Side-chain replacements in a minibinder against a Jatrophihabitans helix-turn-helix protein

The starting design is a helical minibinder of 79 residues that rests its first two helices against a helix-turn-helix protein from Jatrophihabitans. Binding effects and structures throughout come from computation, not experiment.

Target sequence, possibly one domain of the protein: MQMRVRDLAALTAYVRLLGVSQRRLAGDAGVGHATVNHLLSGRRRHCSAETAAAIERALGCPSGLFFEPVDPVEARVLATRRVTR

Starting binder: QEAEEAIALLRFFIKYFSRRLARSPPPPHPSPEEREEERAYIRWGERVIRKLRRRRRDEPIRELIDRLEELLRRFRRRQ

Predicted starting complex, target first:
């Protein structure tokens, strides 16, 4: 299942508020430093549900705060409203 | 901490919690997991408010913190 960053500016602001480095965050999450860097820079917006959960756990925030699912059912409903117009 | 970043973060939280409050008809018998999740959101929100209050006294940031705190109080009352 794919997840996406809900609000990049908020995510980066929260990481700065905590004072945690990208390297420390990646280590705590068990995720590659490049993955964290690309998500926080906006070079990529999507990641696996496993990666999103690991990052949120390492941040100490509630699950689902900074990452939202790209639900196949929800995506299909939204695409139908856009495509069928 | 830059003021612009604090404002962006606060607006995000206000939007997020406002949507949860509006969408969430309380179930009559929430599961233990649902209760814990909501408590975790509230405790976490209060921690964030404390961090921001210690670092920033600018009038626009203080106003946004007060709005977020009021939202969290309403959220707690529904629990």

On the binder's first helix, Glu5 forms a salt bridge with target Arg16, Leu9 lies against target Ala10, Ala13 and Tyr14, and Phe12, Phe13 and Tyr16 gather around target Leu65. On its second helix, Tyr41 and Trp44 meet the target loop around Pro62, while Lys51, Leu52 and Arg55 touch target Leu17. Each mutant is made from, and compared with, the best design so far. Replacements always refer to the binder.

Problem: Is the L9V + F12W mutant predicted to bind the target worse?

Solution: Yes, far worse, so it is dropped. Leu9 covers the target helix, and Phe12 fits among target Arg6, Asp7, Ala10, Leu65 and Phe66. The mutant has no reliable pose, so we cannot tell whether the smaller valine, the bulkier tryptophan or both are responsible.

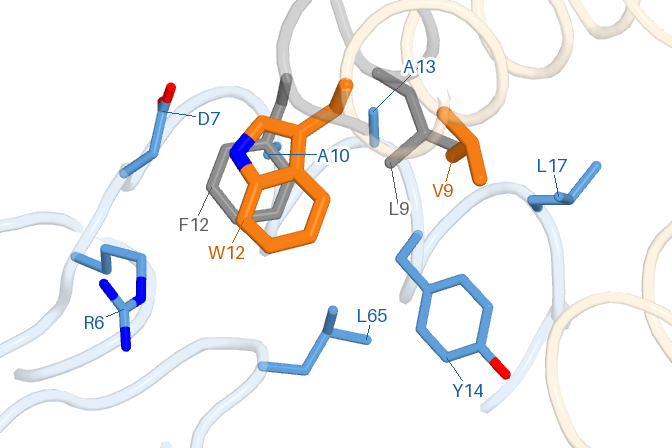
L9V + F12W near target Ala10, Tyr14 and Leu65, with old side chains gray, new ones orange and target residues blue. These views use one predicted model apiece and draw its polar contacts as dashes; the text counts only contacts that most of the models share.

Problem: Might F12K + W44L make this a weaker binder?

Solution: Yes, a far weaker one is predicted, and it is discarded. Two aromatic rings go at once, including that of Trp44, which hydrogen-bonds to target Tyr14 and touches Cys61, Pro62 and Leu65. With no trustworthy placement, the two effects cannot be separated.

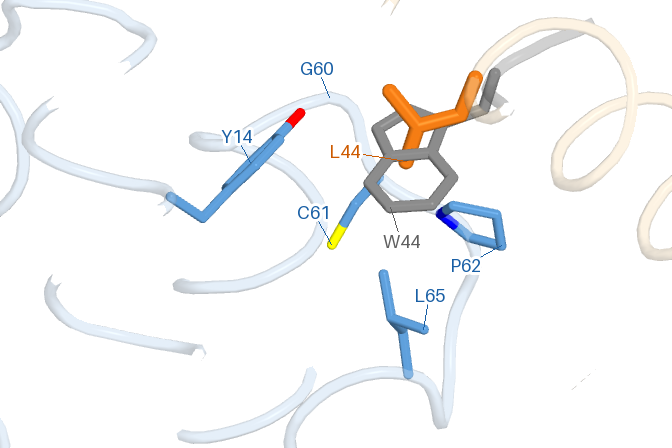
W44L near target Tyr14, Pro62 and Leu65, with the mutant laid onto the earlier pose.

Problem: Is E5L a stronger binder than the best design so far?

Solution: No, it is predicted to be weaker, and Glu5 stays. Leucine touches target Ala13 and Arg16 but cannot form the salt bridge. The added nonpolar contact apparently does not repay the lost charge pair.

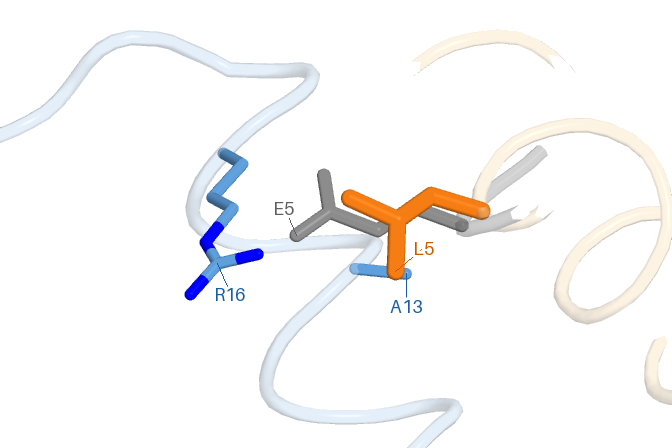
E5L beside target Ala13 and Arg16.

Problem: What does L9I do to affinity?

Solution: It lowers predicted affinity, so Leu9 stays. Isoleucine keeps target Ala13 and Tyr14 but trades Ala10 for Leu17. Both side chains are hydrophobic and equal in size, which suggests that branching next to the backbone fits this surface less well.

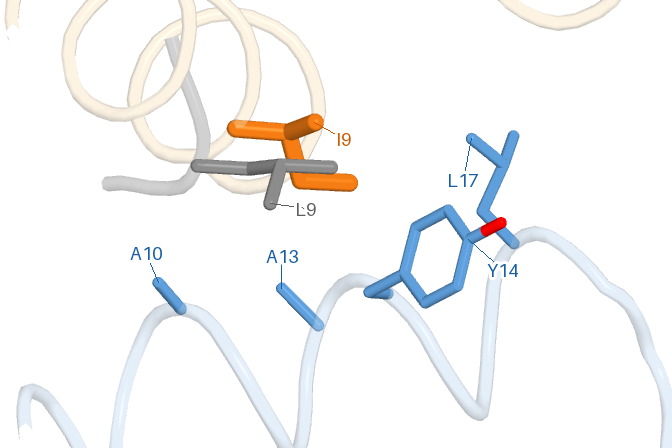
L9I among target Ala10, Ala13, Tyr14 and Leu17.

Problem: Is E5M + F12R likely to make the binder stickier?

Solution: Yes, stickier by prediction, and both replacements carry forward. Met5 gives up the salt bridge and lies against target Ala13 and Arg16. Arg12 has less packing than the ring it replaces and sits near the like-charged target Arg6, but it hydrogen-bonds to the backbone of target Leu65. That bond may help, although this pair does not isolate it.

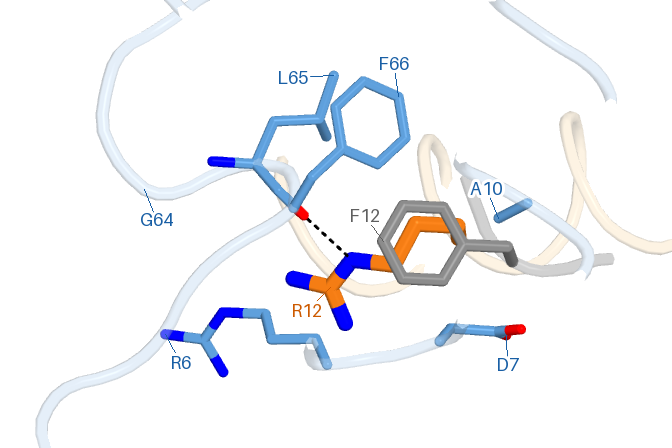
F12R near target Arg6, Asp7, Ala10 and Leu65.

Problem: Where does Y16R + R55M land relative to the best design so far?

Solution: Far below it in predicted binding, and neither replacement is kept. Binder Tyr16 now lies along target Pro62, Gly64 and Leu65 and hydrogen-bonds to the Ser63 backbone, while Arg55 touches target Leu17. Losing the ring's fit is a plausible cause, but the mutant yields no dependable pose to check.

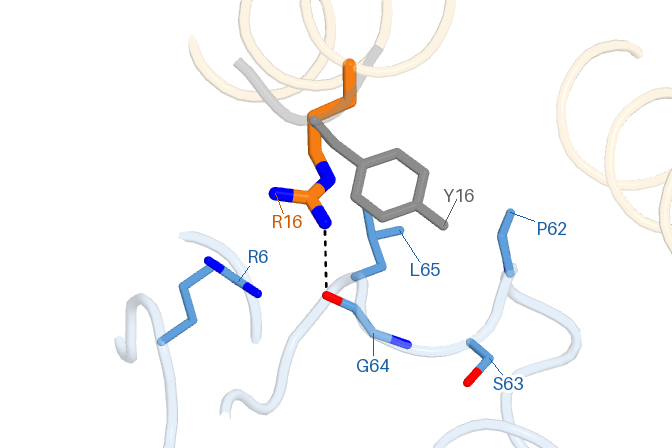
Y16R near target Arg6 and the loop from Pro62 to Leu65.

Problem: Is M5D + E37R going to bind worse?

Solution: No, it is predicted to bind better, and it becomes the best design so far. Asp5 restores the salt bridge with target Arg16 while keeping Ala13. Binder position 37 makes no lasting target contact before or after. The charge pair is the more visible explanation, but a contribution from Arg37 cannot be excluded.

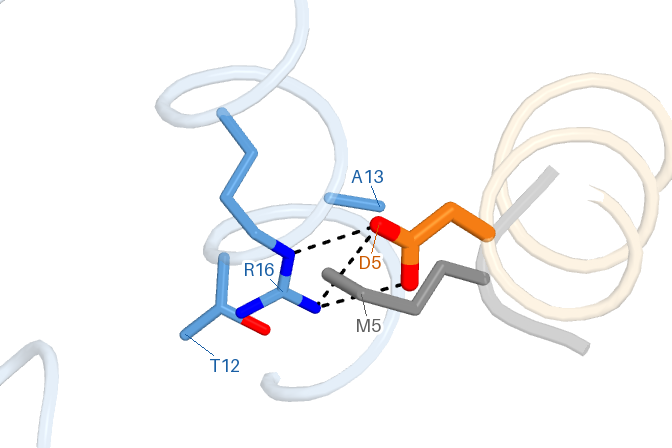
M5D near target Thr12, Ala13 and Arg16.

Problem: Does R55M weaken the binder?

Solution: No, the prediction is about equivalent, and Arg55 stays. Methionine loses the contact with target Leu17 at no evident cost. This points to Y16R as the main trouble in Y16R + R55M, though the background has since changed.

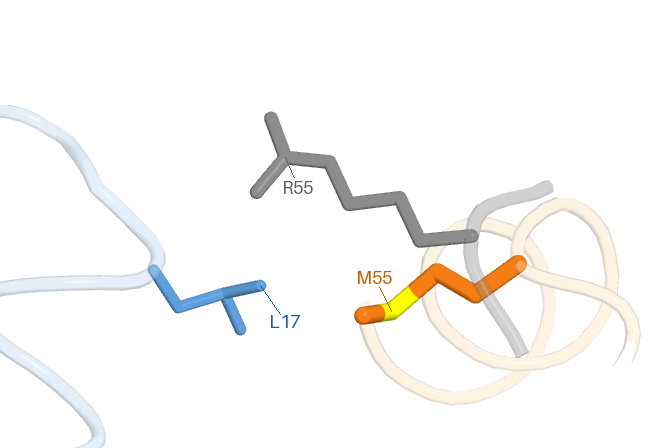
R55M near target Leu17.

Problem: Does V48R bind more strongly than the best design so far?

Solution: No, it is computed to be equivalent and is not adopted. Val48 only grazes target Tyr14 and Leu17, whereas arginine rests on Tyr14. Binder Trp44 and Lys51 gain hydrogen bonds to the target backbone, and Leu52 leaves target Leu17. Extra contacts need not add up to an advantage.

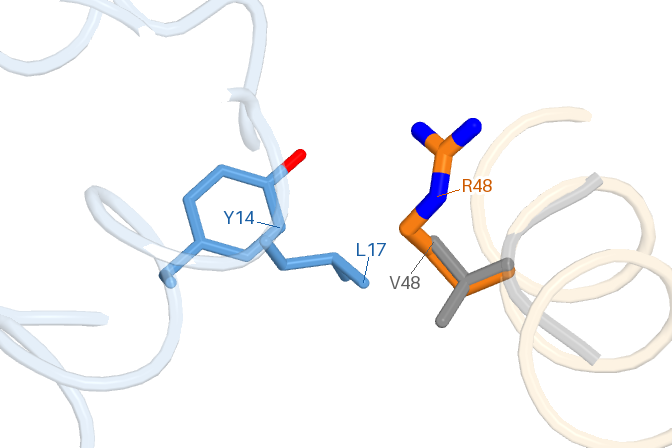
V48R near target Tyr14 and Leu17, with the old binder laid onto the new pose.

Problem: How does R12Q affect affinity?

Solution: It leaves predicted affinity about unchanged, so Arg12 remains. Glutamine loses target Asp7 and avoids the like-charge encounter with Arg6, while keeping the hydrogen bond to the Leu65 backbone. That shared bond seems more important here than positive charge.

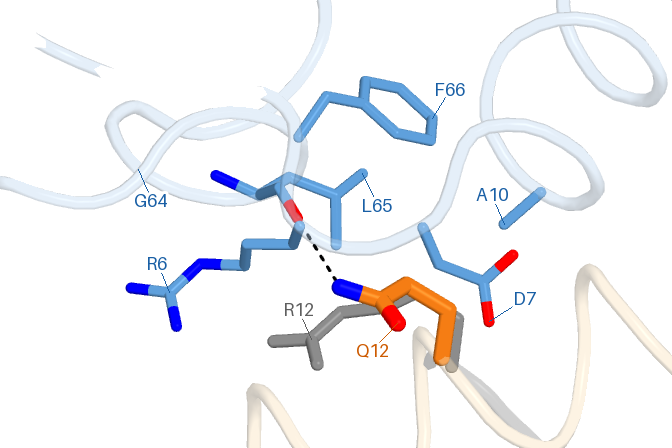
R12Q near target Arg6, Asp7, Ala10 and Leu65.

Problem: Would W44V + R78I make the binder stickier?

Solution: No, little change is expected, and the pair is set aside. Val44 still touches target Tyr14 but loses tryptophan's hydrogen bond and loop contacts. Position 78, on the binder's third helix, has no steady contact either way. New packing by binder Arg12 and Val48 may compensate, but the contacts do not fully explain this tolerance.

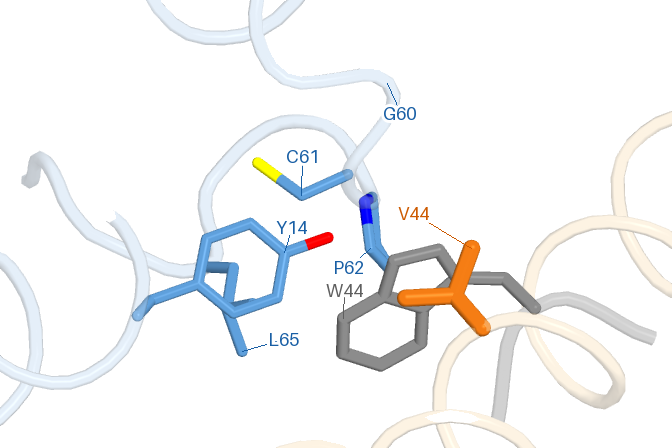
W44V near target Tyr14, Cys61, Pro62 and Leu65.

Problem: Where does A8P fall against the best design so far?

Solution: Below it, by prediction, so Ala8 stays. Both residues touch target Ala9, but proline lacks the backbone NH that a helix uses for hydrogen bonding. Binder Asp5 loses target Ala13, and Leu9 trades target Ala10 and Leu17 for Phe66, consistent with a disturbed first helix.

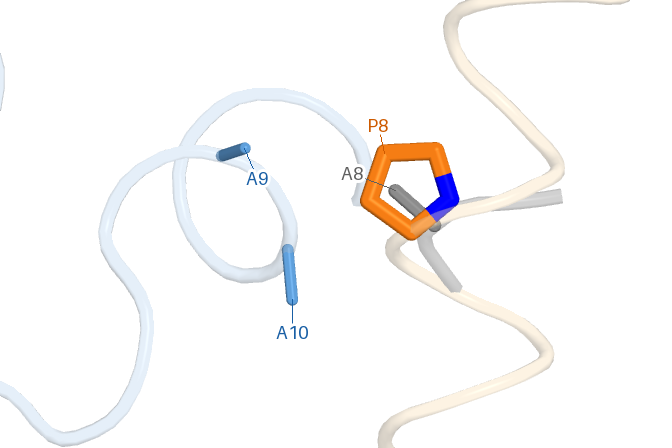
A8P beside target Ala9 and Ala10.

Problem: Will D5V + K51N bind the target worse?

Solution: Yes, far worse in the prediction, and both are dropped. Valine cannot replace Asp5's salt bridge with target Arg16, and asparagine shortens the side chain that reaches target Leu17. No convincing pose emerges, leaving each replacement's share unknown.

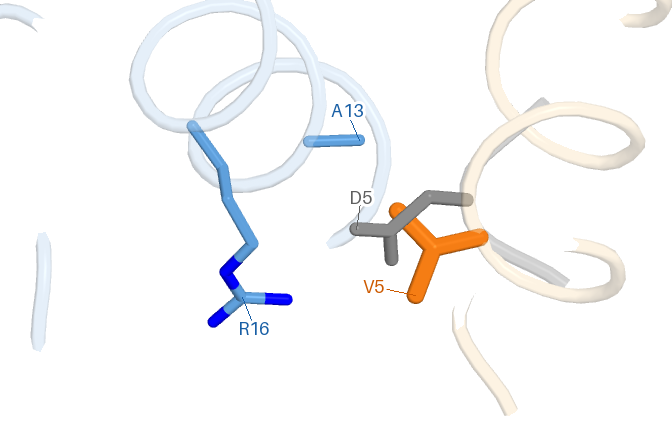
D5V near target Ala13 and Arg16.

Problem: Might F13W + Y41D give a weaker binder?

Solution: Yes, a much weaker one is predicted, and it is not kept. Trp13 touches target Tyr14 and Leu65 as phenylalanine does. Asp41 keeps target Pro62 but loses tyrosine's hydrogen bond to the Ser63 backbone. Either that loss or crowding by the larger ring could be responsible.

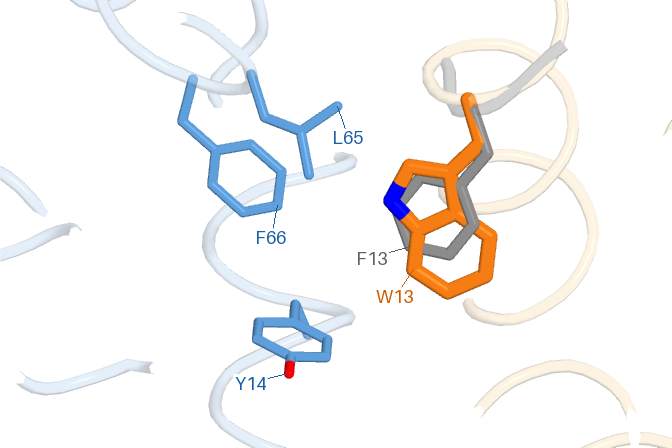
F13W near target Tyr14, Leu65 and Phe66.

Problem: Is V48E stronger than the best design so far?

Solution: Yes, it is predicted to be stronger, and Glu48 carries forward. Where valine hardly reaches, glutamate packs against target Tyr14 and hydrogen-bonds to it. Binder Trp44 gains a bond to the target Gly60 backbone, while Lys51 and Leu52 leave target Leu17. V48R also gains that Gly60 bond without benefit, so an acceptor for the tyrosine hydroxyl is the likelier explanation.

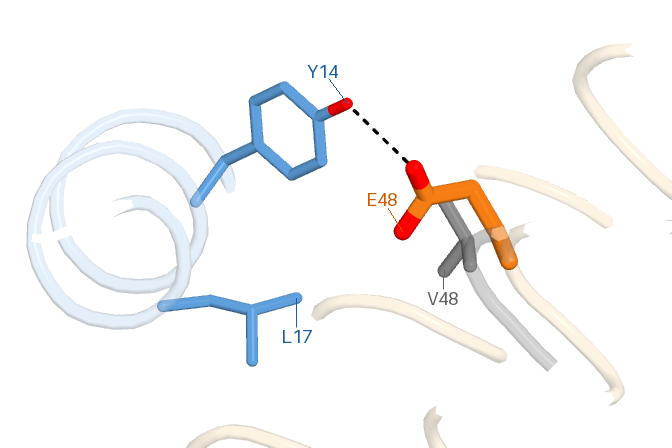
V48E near target Tyr14 and Leu17.

Problem: What does R12F do to affinity?

Solution: It sharply lowers predicted affinity, and Arg12 stays. The restored ring packs against target Leu65 and Phe66 but cannot hydrogen-bond to the backbone. Binder Leu9, Phe13 and Tyr16 also lose target Ala13, Tyr14 and Pro62, respectively. Together with R12Q, this suggests that the site prefers a hydrogen-bond donor to an aromatic ring.

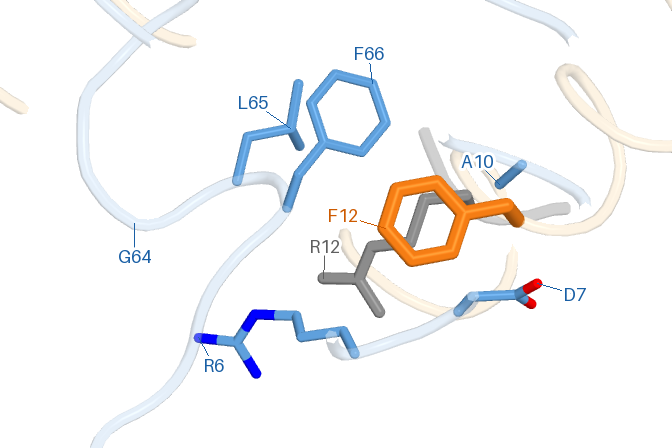
R12F near target Arg6, Ala10, Leu65 and Phe66.

Problem: Is W44F + E48V likely to be stickier?

Solution: No, it is predicted to be less sticky and is dropped. Phe44 preserves the packing but loses the hydrogen bonds to target Tyr14 and Gly60, and Val48 loses its own bond to Tyr14. Since valine at 48 already trails glutamate, its return may explain the decline without any penalty from Phe44.

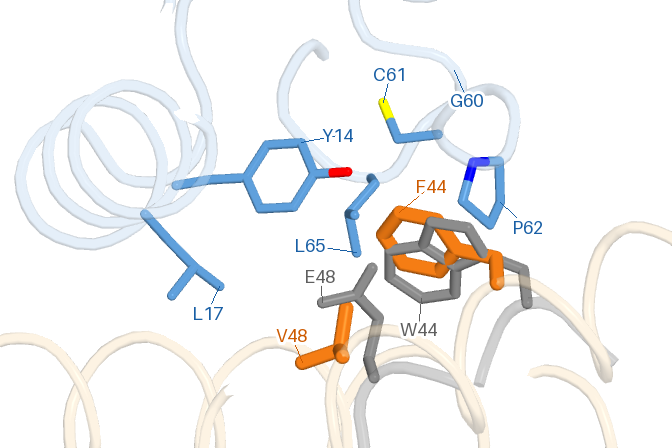
W44F + E48V near target Tyr14, Gly60, Pro62 and Leu65.

Problem: Where does R12F + L52I land relative to the best design so far?

Solution: Below it in predicted binding, so neither is adopted. Phe12 again exchanges the bond to the target Leu65 backbone for packing. Neither leucine nor isoleucine at 52 holds a steady target contact, and the contacts leave unclear why the decline is smaller than for R12F alone.

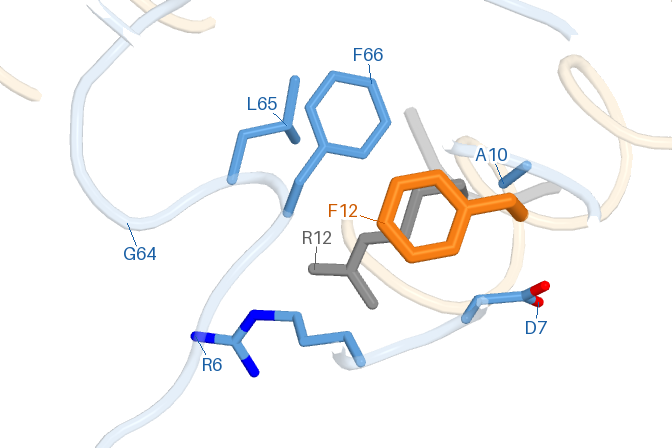
R12F near target Arg6, Asp7, Leu65 and Phe66.

The best design overall carries E5D + F12R + E37R + V48E. It has a confidently modelled interface and is predicted to bind far better than the start.

Final binder: QEAEDAIALLRRFIKYFSRRLARSPPPPHPSPEERERERAYIRWGEREIRKLRRRRRDEPIRELIDRLEELLRRFRRRQ

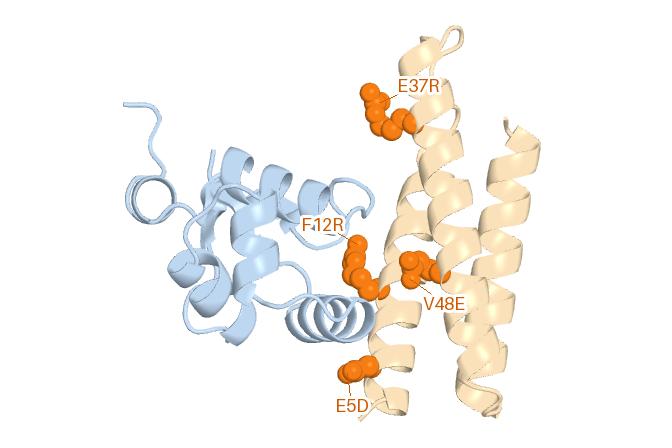
The final complex, with the target pale blue, the binder pale orange and side chains that differ from the start as orange spheres.

Along the target helix, the predictions favor an acidic residue at binder position 5 facing Arg16, leucine at 9 over Ala10, Ala13 and Tyr14, and glutamate at 48 to hydrogen-bond with Tyr14. Toward the target loop, they favor a donor at 12, either arginine or glutamine, for the Leu65 backbone.

Binder Phe13, Tyr16 and Tyr41 supply aromatic packing on that loop, and both tyrosines bond to the target Ser63 backbone. They look worth keeping, although each is changed only in a pair. Trp44 bridges target Tyr14 and the loop, yet valine is tolerated there in one pairing. The second helix's contacts with target Leu17 appear dispensable.

The predictions argue against proline at 8, isoleucine at 9, phenylalanine at 12 and trading the acid at 5 for leucine. Overall, they favor a close-fitting nonpolar patch bordered by polar side chains that each have a specific partner on the target.